Engineer: The target is the glutaminase GlsA from Synechocystis: MGIGVNSDPKVVHHQSIPKPNAMAIANYRAITTKQWQTWVEAARLQALNGKLPQYIPQLSLVDPGNFALDIGDQNGIIYEAGDTDLTFSLMSVVKPFLWLYILHHRGWQWAEQKVGDRPSHLPFNSVEQLEQDGGYPRNTMVNSGAICLAGHIPGATIEQRCENFLTWLNHTAQCQLWLDQELLASVHSLPNPRNLAIAHLLAAKGYVEDATLALETYNQLCCLSGCLKDLFKLGLMLQCPQPPLQPDTTARVKATMAKAGLYEMSEAFFRRTGFICKSGVSGLILACLPAPSPTIFACYSPPLNEEGNPVAPLALLEFLAEFTSRN

The starting binder is a nanobody, numbered sequentially along its chain: EVQLVESGGGLVQPGGSLRLSCAASGFTFSSYGMAWYRQAPGKGRELVAGIYSGGYTSYADSVKGRFTISRDNAKNTLYLQMNSLRPEDTAVYYCATSQWLEYGHKYDYWGQGTLVTVSS

Co-folded model of the target and the binder:
């Protein structure tokens, strides 16, 4: 659909033929710099209607105009925009990597007894969904699943558990992530009765041994922070796993992301686009794009839509999906 | 019909000031974020300043501290106060907004532009 000045767009009819080019559909490197610039500009305009999250004060204070984008593959960056030195917390983007950690160290047979792989149709922090399922979390992309898995990271203390995970992730993905102590203090200063209720229900039903340990470990993992380069490398690890990571393990993580990585819109978006995504409320989308050369999309833009997905990164993915003509 | 009409451009010496206006009609002005973009000859459009629907403002690094975006919802008007102008600020300046339409469609609206020339 065309974007025009002072026009009210209508759906163009008479055989809506995507502009298919098998090379363009399969080759993100064929997209011109001018086209990328046009899309970034349009996406950032859309973000003006987004909002910063209010329930974590440190996130509500960021410059809403912050923006960083990398798209690339194992051969390097295809396109880069914005300020790639900006730092941000992973928040929910940590959840796929917690799942990866648990699958890598404990295996699927053990893990499936603790957490499911079904989408949730209630909000990501719903106590009601967990109650309806008898304490068995729907999947690892919602809070109940992530808190459950955090409760199974080995370590004698919360800090040791977080350090074990962080050290493993940094070495495995070649990242330089760190625990943001100021953000963690901010998280501790705010009540979170939903997550507390989730942790207690998990413990009451035998899915974690210690509700406090599980919840506080989870809180620290969400405060892991990095820059765009780190986010891109996390995506590269999912798309191009190296030993000792098994391809089956990363494939399973990506399957869960396809079902649940974008809150309520996850399944419909994946069915329409083939893009496998995880969003985070700090303004992140990490996506695995289908292509002959597995491609990573990593984008930071703080303003969120009503579902909690970042507006500009999502708009960019919509432009890419339309351009590649995935029917 | 959404319309955005810019005014206030002109020729100014380096170090001078201009105030741009954008008269908006055809939509509920106060409900949407608004932006100023600029386009220098031979370059793509770039975001200069945004004012978000929630009231936050943001600026390109090149204009931070010199430009101020504001809006008057009673007059349906967006403003850009440009101070300490430099030759590299020479561009056509555009007012813009993005809106949700029925059935999930989004549409971007742009004004015709107003030329700012900063010449020593």
């Amino acid at each position: 659909m065309g974007i025009g000045v002072n026009s009210d767009p209508k759906v163009v009819h008479h055989q809506s033929i995507p502009k298919p080019n098998a090379m363009a559909i399969a080759n993100y490197r064929a997209i011109t710099t001018k086209q990328w610039q046009t899309w970034v500009e349009a996406a950032r305009l859309q973000a003006l209607n987004g909002k910063l999250p209010q329930y974590i004060p440190q996130l509500s204070l960021v410059d809403p105009g912050n923006f960083a984008l990398d798209i690339g593959d194992q051969n390097g960056i295809i396109y880069e925009a914005g300020d790639t030195d900006l730092t941000f917390s992973l928040m929910s983007v940590v959840k796929p990597f917690l799942w990866l950690y648990i699958l890598h160290h404990r295996g699927w047979q053990w893990a499936e007894q603790k957490v499911g792989d079904r989408p949730s149709h209630l909000p990501f922090n719903s106590v009601e969904q967990l109650e309806q399922d008898g304490g068995y979390p729907r999947n690892t992309m919602v809070n109940s699943g992530a808190i459950c898995l955090a409760g199974h990271i080995p370590g004698a203390t919360i800090e040791q558990r977080c350090e074990n995970f962080l050290t493993w992730l940094n070495h495995t993905a070649q990242c330089q992530l760190w625990l943001d102590q100021e953000l963690l203090a901010s998280v501790h200063s705010l009540p979170n009765p939903r997550n507390l209720a989730i942790a207690h229900l998990l413990a009451a039903k035998g899915y974690v041994e210690d509700a406090t340990l599980a919840l506080e470990t989870y809180n620290q993992l969400c405060c892991l922070s990095g820059c765009l380069k780190d986010l891109f490398k996390l995506g590269l690890m999912l798309q191009c796993p190296q030993p000792p990571l098994q391809p089956d393990t990363t494939a399973r993580v990506k399957a869960t992301m396809a079902k649940a990585g974008l809150y309520e819109m996850s399944e419909a978006f994946f069915r329409r686009t083939g893009f496998i995504c995880k969003s985070g409320v700090s303004g992140l989308i990490l996506a695995c794009l289908p292509a002959p050369s597995p491609t990573i999309f990593a984008c930071y833009s703080p303003p969120l839509n009503e579902e909690g997905n970042p507006v500009a990164p999502l708009a960019l993915l919509e432009f890419l999906a339309e351009f590649t003509s995935r029917n | 019909e959404v319309q955005l009409v810019e005014s206030g451009g002109g020729l100014v010496q380096p170090g001078g000031s201009l105030r741009l206006s954008c008269a908006a009609s055809g939509f509920t002005f106060s409900s949407y974020g608004m932006a100023w973009y600029r386009q220098a000859p031979g370059k793509g459009r770039e975001l200069v300043a945004g004012i978000y629907s929630g009231g936050y403002t943001s600026y390109a690094d090149s204009v931070k501290g010199r430009f101020t975006i504001s809006r008057d919802n009673a007059k349906n008007t967006l403003y850009l106060q440009m101070n300490s102008l430099r030759p590299e600020d020479t561009a056509v300046y555009y007012c813009a907004t993005s809106q949700w339409l029925e059935y999930g469609h989004k549409y971007d609206y742009w004004g015709q532009g107003t030329l700012v020339t900063v010449s020593s």

How does it sit?

Analyst: All structures and effects on binding here are computed predictions, not laboratory measurements. The binder's Tyr37, Ala96, Ser98, Asp108 and Trp110 gather around Leu45 on a target helix, while its Arg45 meets target Glu41 and its Lys106 hydrogen-bonds to target Gln46. The binder's backbone bonds to target Leu48 and Asn49. From CDR2, Tyr52 and Tyr56 rest on Pro64 in a target loop, and framework Lys64 forms a salt bridge with target Asp63.

Engineer: With that design as the template, what do p.Tyr56Ser and p.Ser58Glu do?

Analyst: In CDR2, Tyr56 lies against target Leu52 and Pro64, and Ser58 grazes target Asp63 and Gly65. Computed binding goes down sharply. No reliable pose emerges, so contacts cannot explain it. Losing the ring or bringing a negative charge near target Asp63 might contribute.

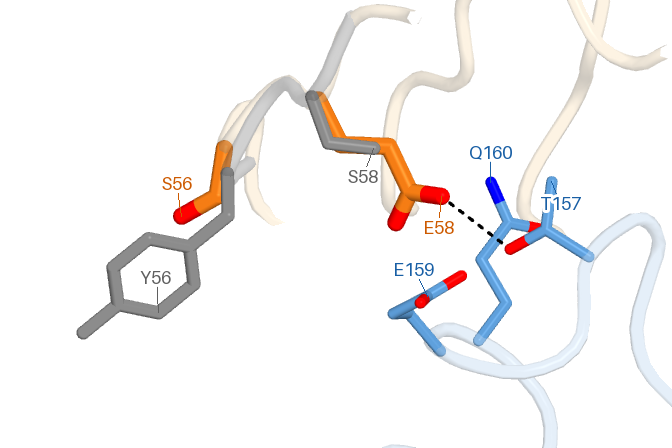
Binder replacements p.Tyr56Ser and p.Ser58Glu, with the old binder overlaid on the new pose, old side chains gray, new ones orange, and target Thr157, Glu159 and Gln160 blue. Throughout, dashed lines are the polar contacts of just the one model drawn; some don't hold up in repeat predictions, and the text doesn't count them.

Engineer: What about p.Asp108Val?

Analyst: Asp108, in CDR3, leans on target Leu45. Predicted binding is probably reduced. Valine meets target Ala42 instead, and binder Lys106 lets go of target Gln46, losses that may outweigh new contacts from binder Trp100.

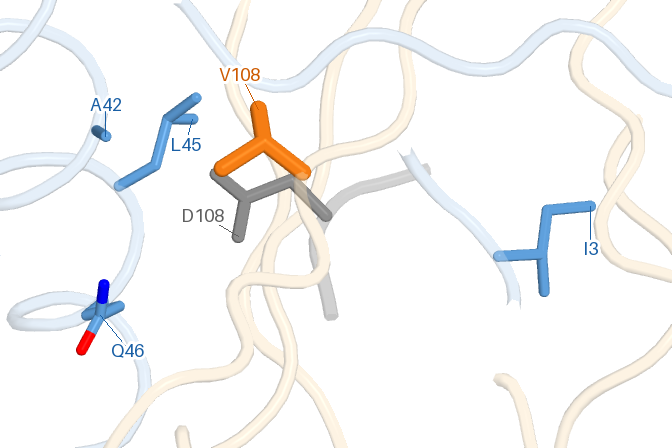
Replacement p.Asp108Val with target Ile3, Ala42, Leu45 and Gln46.

Engineer: And p.Tyr56Ile?

Analyst: This exchanges the ring on target Leu52 and Pro64 for a smaller, branched hydrocarbon. The modelled interface improves greatly, and this variant becomes the template. Ile56 keeps the Pro64 contact, while binder Ser58 gains hydrogen bonds to target Asp63 and the Gly65 backbone. Removing the ring may let CDR2 settle against that loop.

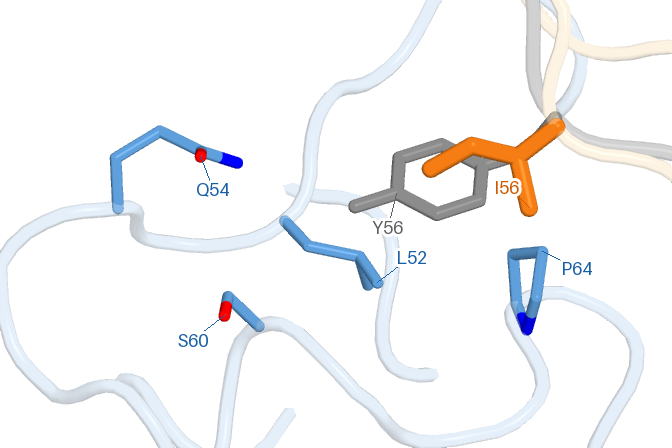
Replacement p.Tyr56Ile with target Leu52, Gln54, Ser60 and Pro64.

Engineer: How does p.Gly50Thr with p.Ile56Ser fare?

Analyst: Gly50 in CDR2 just brushes target Leu48, and Ile56 rests on target Pro64. The pair is predicted to diminish binding. Thr50 presses on Leu48, Ser56 hardly reaches Pro64, and the pose shifts, costing binder Tyr37 its hydrogen bonds to the helix. Added bulk at 50 or lost packing at 56 could be responsible.

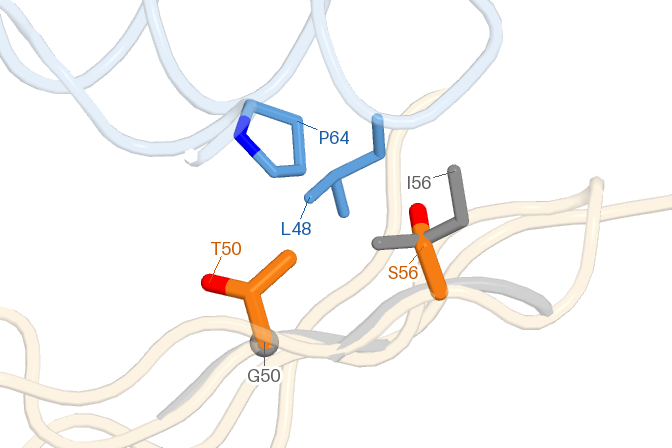
Replacements p.Gly50Thr and p.Ile56Ser with target Leu48 and Pro64, the old binder overlaid on the new pose.

Engineer: What if p.Ile56Ser comes with p.Tyr107Thr and p.Asp108Leu?

Analyst: Ile56 touches target Pro64 and Asp108 touches target Leu45, while Tyr107 in CDR3 has no stable partner. The modelled interface probably deteriorates. Ser56 still meets Pro64 and Leu108 covers target Ala42 and Leu45, but binder Tyr37 loses its bonds to the helix backbone. That may offset the extra packing, though no single replacement can be blamed.

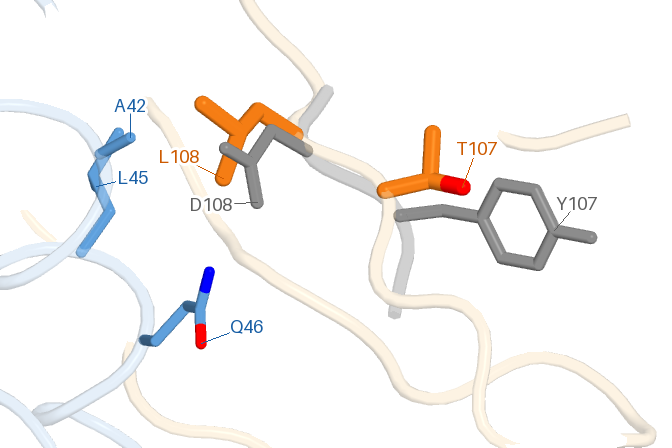
Replacements p.Tyr107Thr and p.Asp108Leu with target Ala42, Leu45 and Gln46.

Engineer: What happens with p.Trp100Phe and p.Lys106Tyr?

Analyst: Both are in CDR3, where Trp100 makes no lasting contact and Lys106 hydrogen-bonds to target Gln46. Predicted binding is essentially unchanged. Phe100 stays free, and Tyr106 lies against Gln46 without the bond. New packing on target Lys51 and Leu52 may balance hydrogen bonds lost by binder Tyr37 and Tyr52.

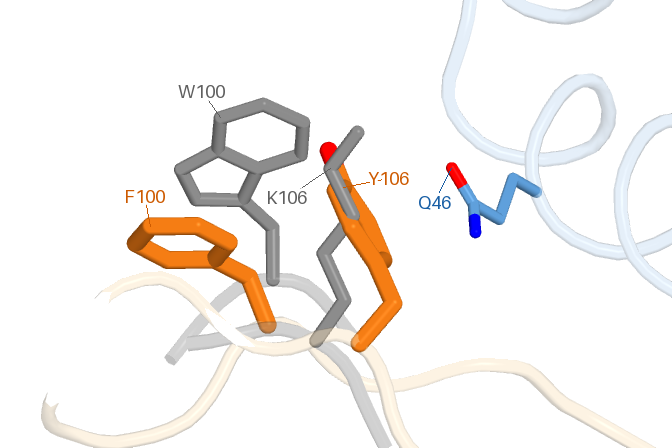
Replacements p.Trp100Phe and p.Lys106Tyr with target Gln46.

Engineer: And p.Gly54Glu with p.Ile56Ser?

Analyst: Gly54 in CDR2 has no regular partner, and Ile56 sits on target Pro64. Computed binding goes down steeply. Glu54 only skims target Lys51, forming no salt bridge, and Ser56 only skims Pro64. Binder Ser58 loses its bonds to target Asp63 and Gly65, suggesting a looser hold on the loop.

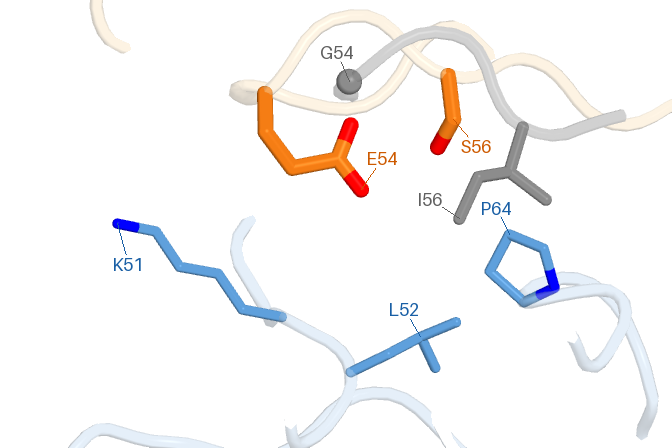
Replacements p.Gly54Glu and p.Ile56Ser with target Lys51, Leu52 and Pro64.

Engineer: How about p.Ile56Ser with p.His105Lys?

Analyst: Ile56 again starts on target Pro64, while His105 in CDR3 has no settled contact. Predicted binding is greatly reduced. Lys105 finds no partner, Ser56 scarcely meets Pro64, and the same Ser58 bonds disappear. The shared pattern points toward position 56, although neither variant isolates it.

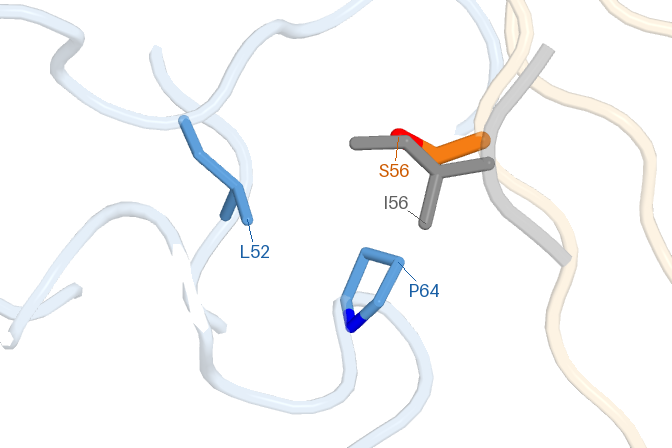
Replacement p.Ile56Ser with target Leu52 and Pro64.

Engineer: What do p.Gln99Thr, p.Trp100Tyr and p.Lys106Trp do together?

Analyst: In CDR3, Gln99 grazes target Asn49, Trp100 is unengaged, and Lys106 bonds to target Gln46. Computed binding goes up slightly, making this the template. Thr99 and Tyr100 hold no steady contacts, but Trp106 keeps the Gln46 bond and also covers Asn49. The pose shifts, with binder Ile56 reaching target Leu52 and binder Tyr37 losing its hydrogen bonds. Tryptophan's broad ring and hydrogen-bond donor may help, but the gain belongs to the group.

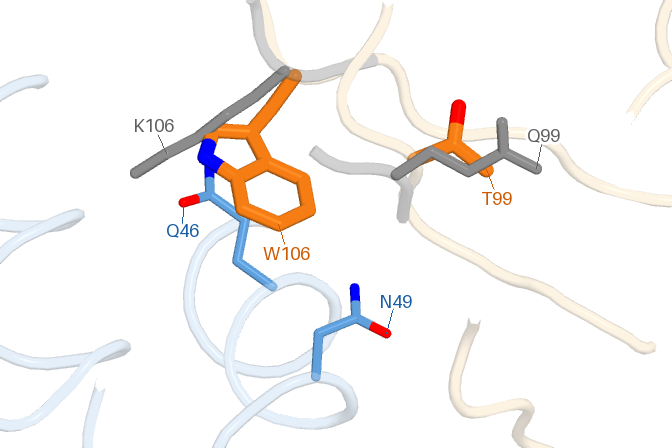
Replacements p.Gln99Thr and p.Lys106Trp with target Gln46 and Asn49.

Engineer: What about p.Glu102Ser and p.His105Glu?

Analyst: Neither CDR3 residue consistently touches the target beforehand. Predicted binding stays about level. Glu105 makes a backbone hydrogen bond with target Asn6 but sits near the similarly charged target Asp8, and binder Trp106 loses its bond to target Gln46. Gains and costs plausibly cancel.

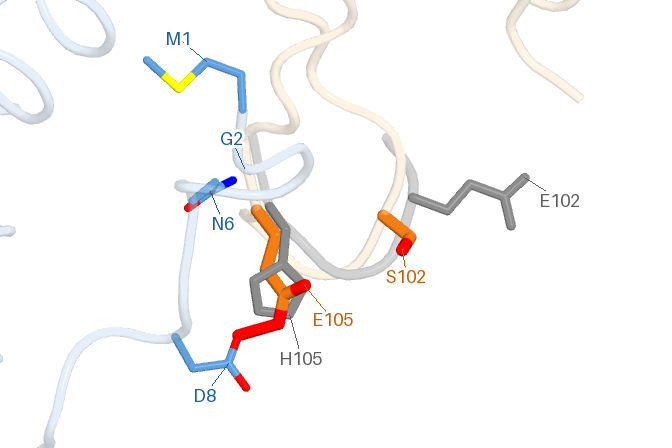
Replacements p.Glu102Ser and p.His105Glu with target Met1, Gly2, Asn6 and Asp8.

Engineer: And p.Met34Phe?

Analyst: Met34 in CDR1 makes only glancing contact with target Leu48. The modelled interface is about as good as before. Phenylalanine engages Leu48 no further, so the ring seems to add little.

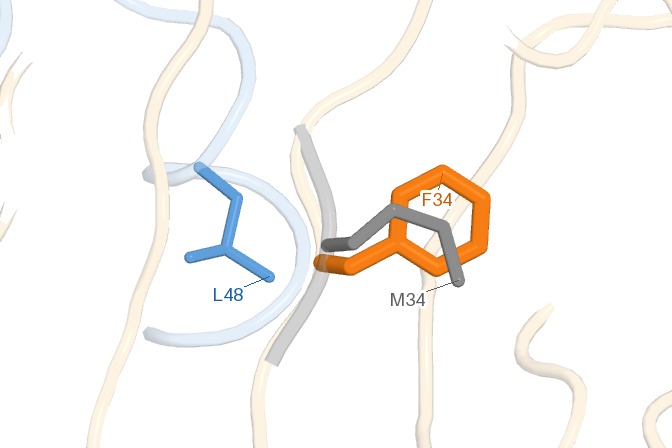
Replacement p.Met34Phe with target Leu48.

Engineer: What does p.Trp106Arg do?

Analyst: Trp106 bonds to target Gln46 and lies across it and Asn49. Predicted binding is effectively unchanged, and the template keeps tryptophan. Arginine gives up Asn49 but preserves the Gln46 bond, while binder Tyr37 regains its bonds to the helix. Another long hydrogen-bond donor apparently serves equally well.

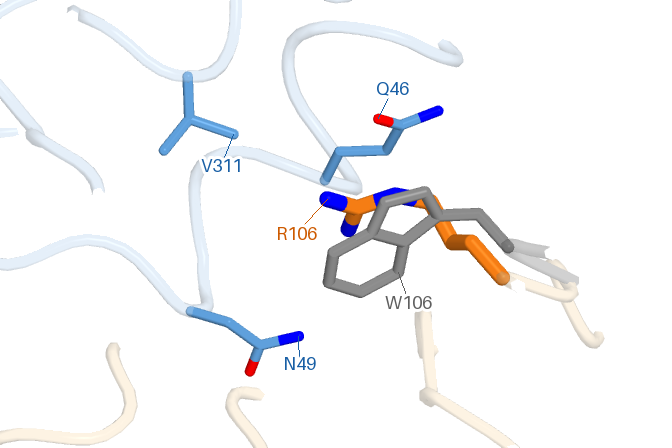
Replacement p.Trp106Arg with target Gln46, Asn49 and Val311.

Engineer: Suppose p.Trp106Arg comes with p.Glu102Ser and p.Tyr107Thr?

Analyst: Of the old residues, only Trp106 steadily engages the target, at Gln46 and Asn49. The modelled interface deteriorates. In a shifted pose, Arg106 touches target Gln46 and Phe319 and forms a salt bridge with target Glu322, but lacks the Gln46 hydrogen bond. Since arginine alone is neutral, the cost likely comes from its companions or the combination.

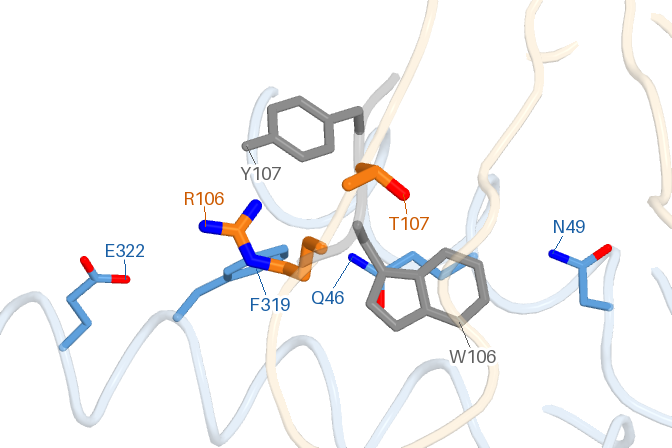
Replacements p.Trp106Arg and p.Tyr107Thr with target Gln46, Asn49, Phe319 and Glu322.

Engineer: How does p.Ile56Ser with p.Asp108Gln fare?

Analyst: Ile56 now rests on target Leu52 and Pro64, and Asp108 on target Leu45. The pair is predicted to boost binding and is carried into the template. Ser56 only brushes Pro64, but Gln108 spans target Ala42 and Leu45, the pose shifts, and binder Tyr52 gains a bond to the backbone of target Gly65. Glutamine may suit the helix by offering reach with an uncharged polar tip. Leucine touches the same residues in a probably weaker variant, however, so those contacts alone do not explain the gain.

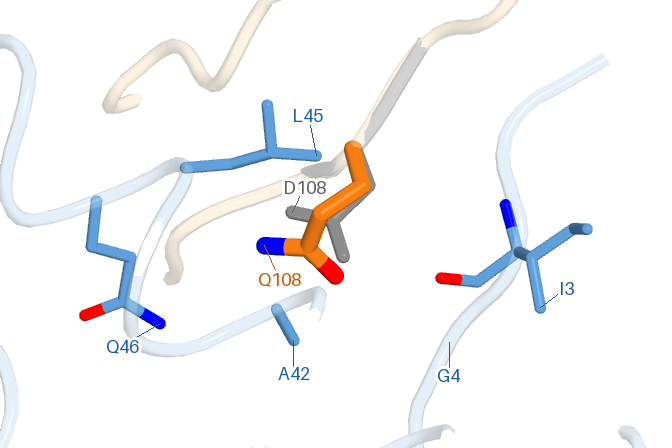
Replacement p.Asp108Gln with target Ile3, Gly4, Ala42, Leu45 and Gln46, the old binder overlaid on the new pose.

Engineer: What about p.Gly50Ala with p.Tyr103Ser?

Analyst: Gly50 skims target Leu48, and Tyr103 in CDR3 has no stable partner. Computed binding hardly moves, so the template stands. Ala50 still only skims Leu48, and Ser103 stays free. Binder His105 picks up target Met1, Gly2 and Val11, perhaps offset by binder Ala35 leaving Leu48.

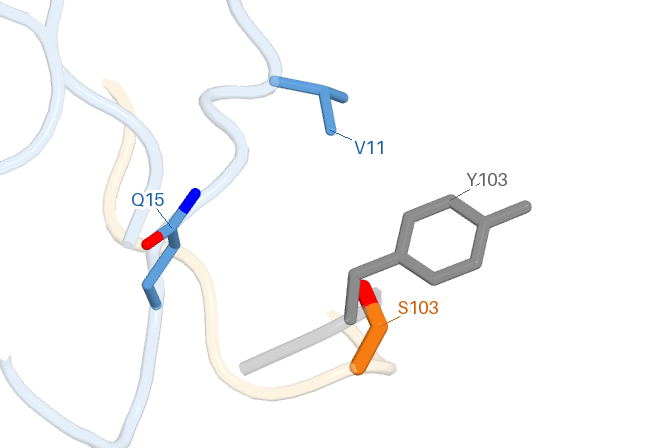
Replacement p.Tyr103Ser with target Val11 and Gln15.

Engineer: And p.Gly50Ala with p.Leu101Asp?

Analyst: Gly50 lightly touches target Leu48, while Leu101 in CDR3 holds no lasting contact. Predicted binding is slightly improved, and this becomes the template. Ala50 remains at the edge of Leu48 and Asp101 finds no partner, so the contacts leave the gain unexplained.

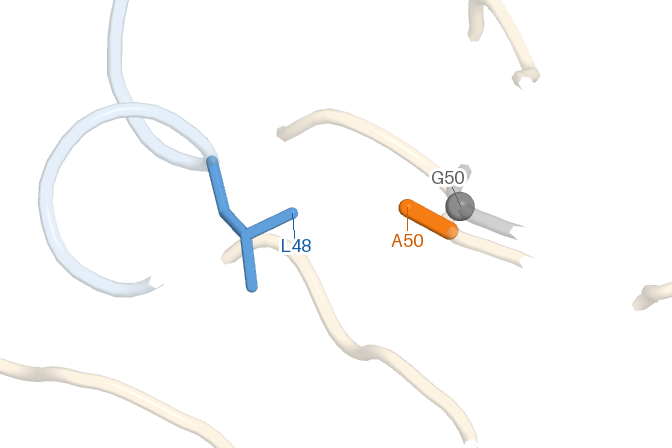
Replacement p.Gly50Ala with target Leu48.

Engineer: Which design is best overall?

Analyst: That variant, which carries p.Gly50Ala, p.Tyr56Ser, p.Gln99Thr, p.Trp100Tyr, p.Leu101Asp, p.Lys106Trp and p.Asp108Gln. Its predicted binding is greatly improved over the start, with a confidently modelled interface. Its sequence is: EVQLVESGGGLVQPGGSLRLSCAASGFTFSSYGMAWYRQAPGKGRELVAAIYSGGSTSYADSVKGRFTISRDNAKNTLYLQMNSLRPEDTAVYYCATSTYDEYGHWYQYWGQGTLVTVSS

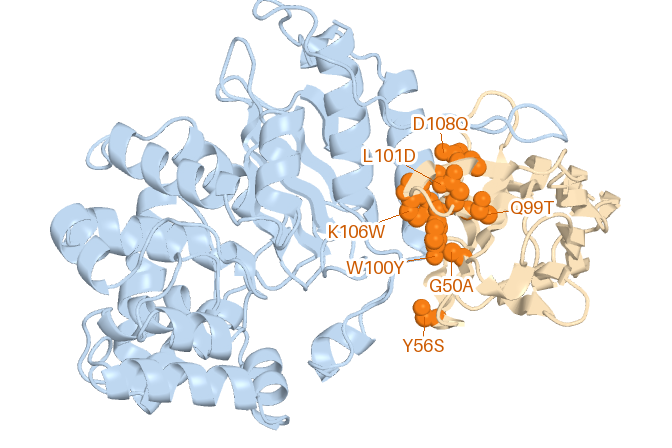
The whole final complex, with the target pale blue, the binder pale orange, and side chains that differ from the start as orange spheres.

Engineer: What does this target want from a binder?

Analyst: The predictions favor a hold on both the helix and the nearby loop. Binder Tyr37, Ala96, Ser98 and Trp110 enclose target Leu45 with aromatic and small side chains, binder Arg45 pairs with target Glu41, and backbone bonds secure target Leu48 and Asn49. At binder position 106, a long donor such as tryptophan or arginine suits target Gln46. At 108, glutamine is favored alongside Ser56, whereas valine probably hurts.

On the loop, the predictions favor aromatic Tyr52 against target Pro64, small polar Ser58 bonded to target Asp63 and Gly65, and positive Lys64 beside that aspartate. Isoleucine far outperforms tyrosine at binder position 56, while serine there appears in improved variants only with Gln108. They disfavor combinations that break the Ser58 bonds, and variants carrying binder Thr50, Glu54, Glu58 or Thr107 tend to fare worse, though none of those replacements is assessed alone.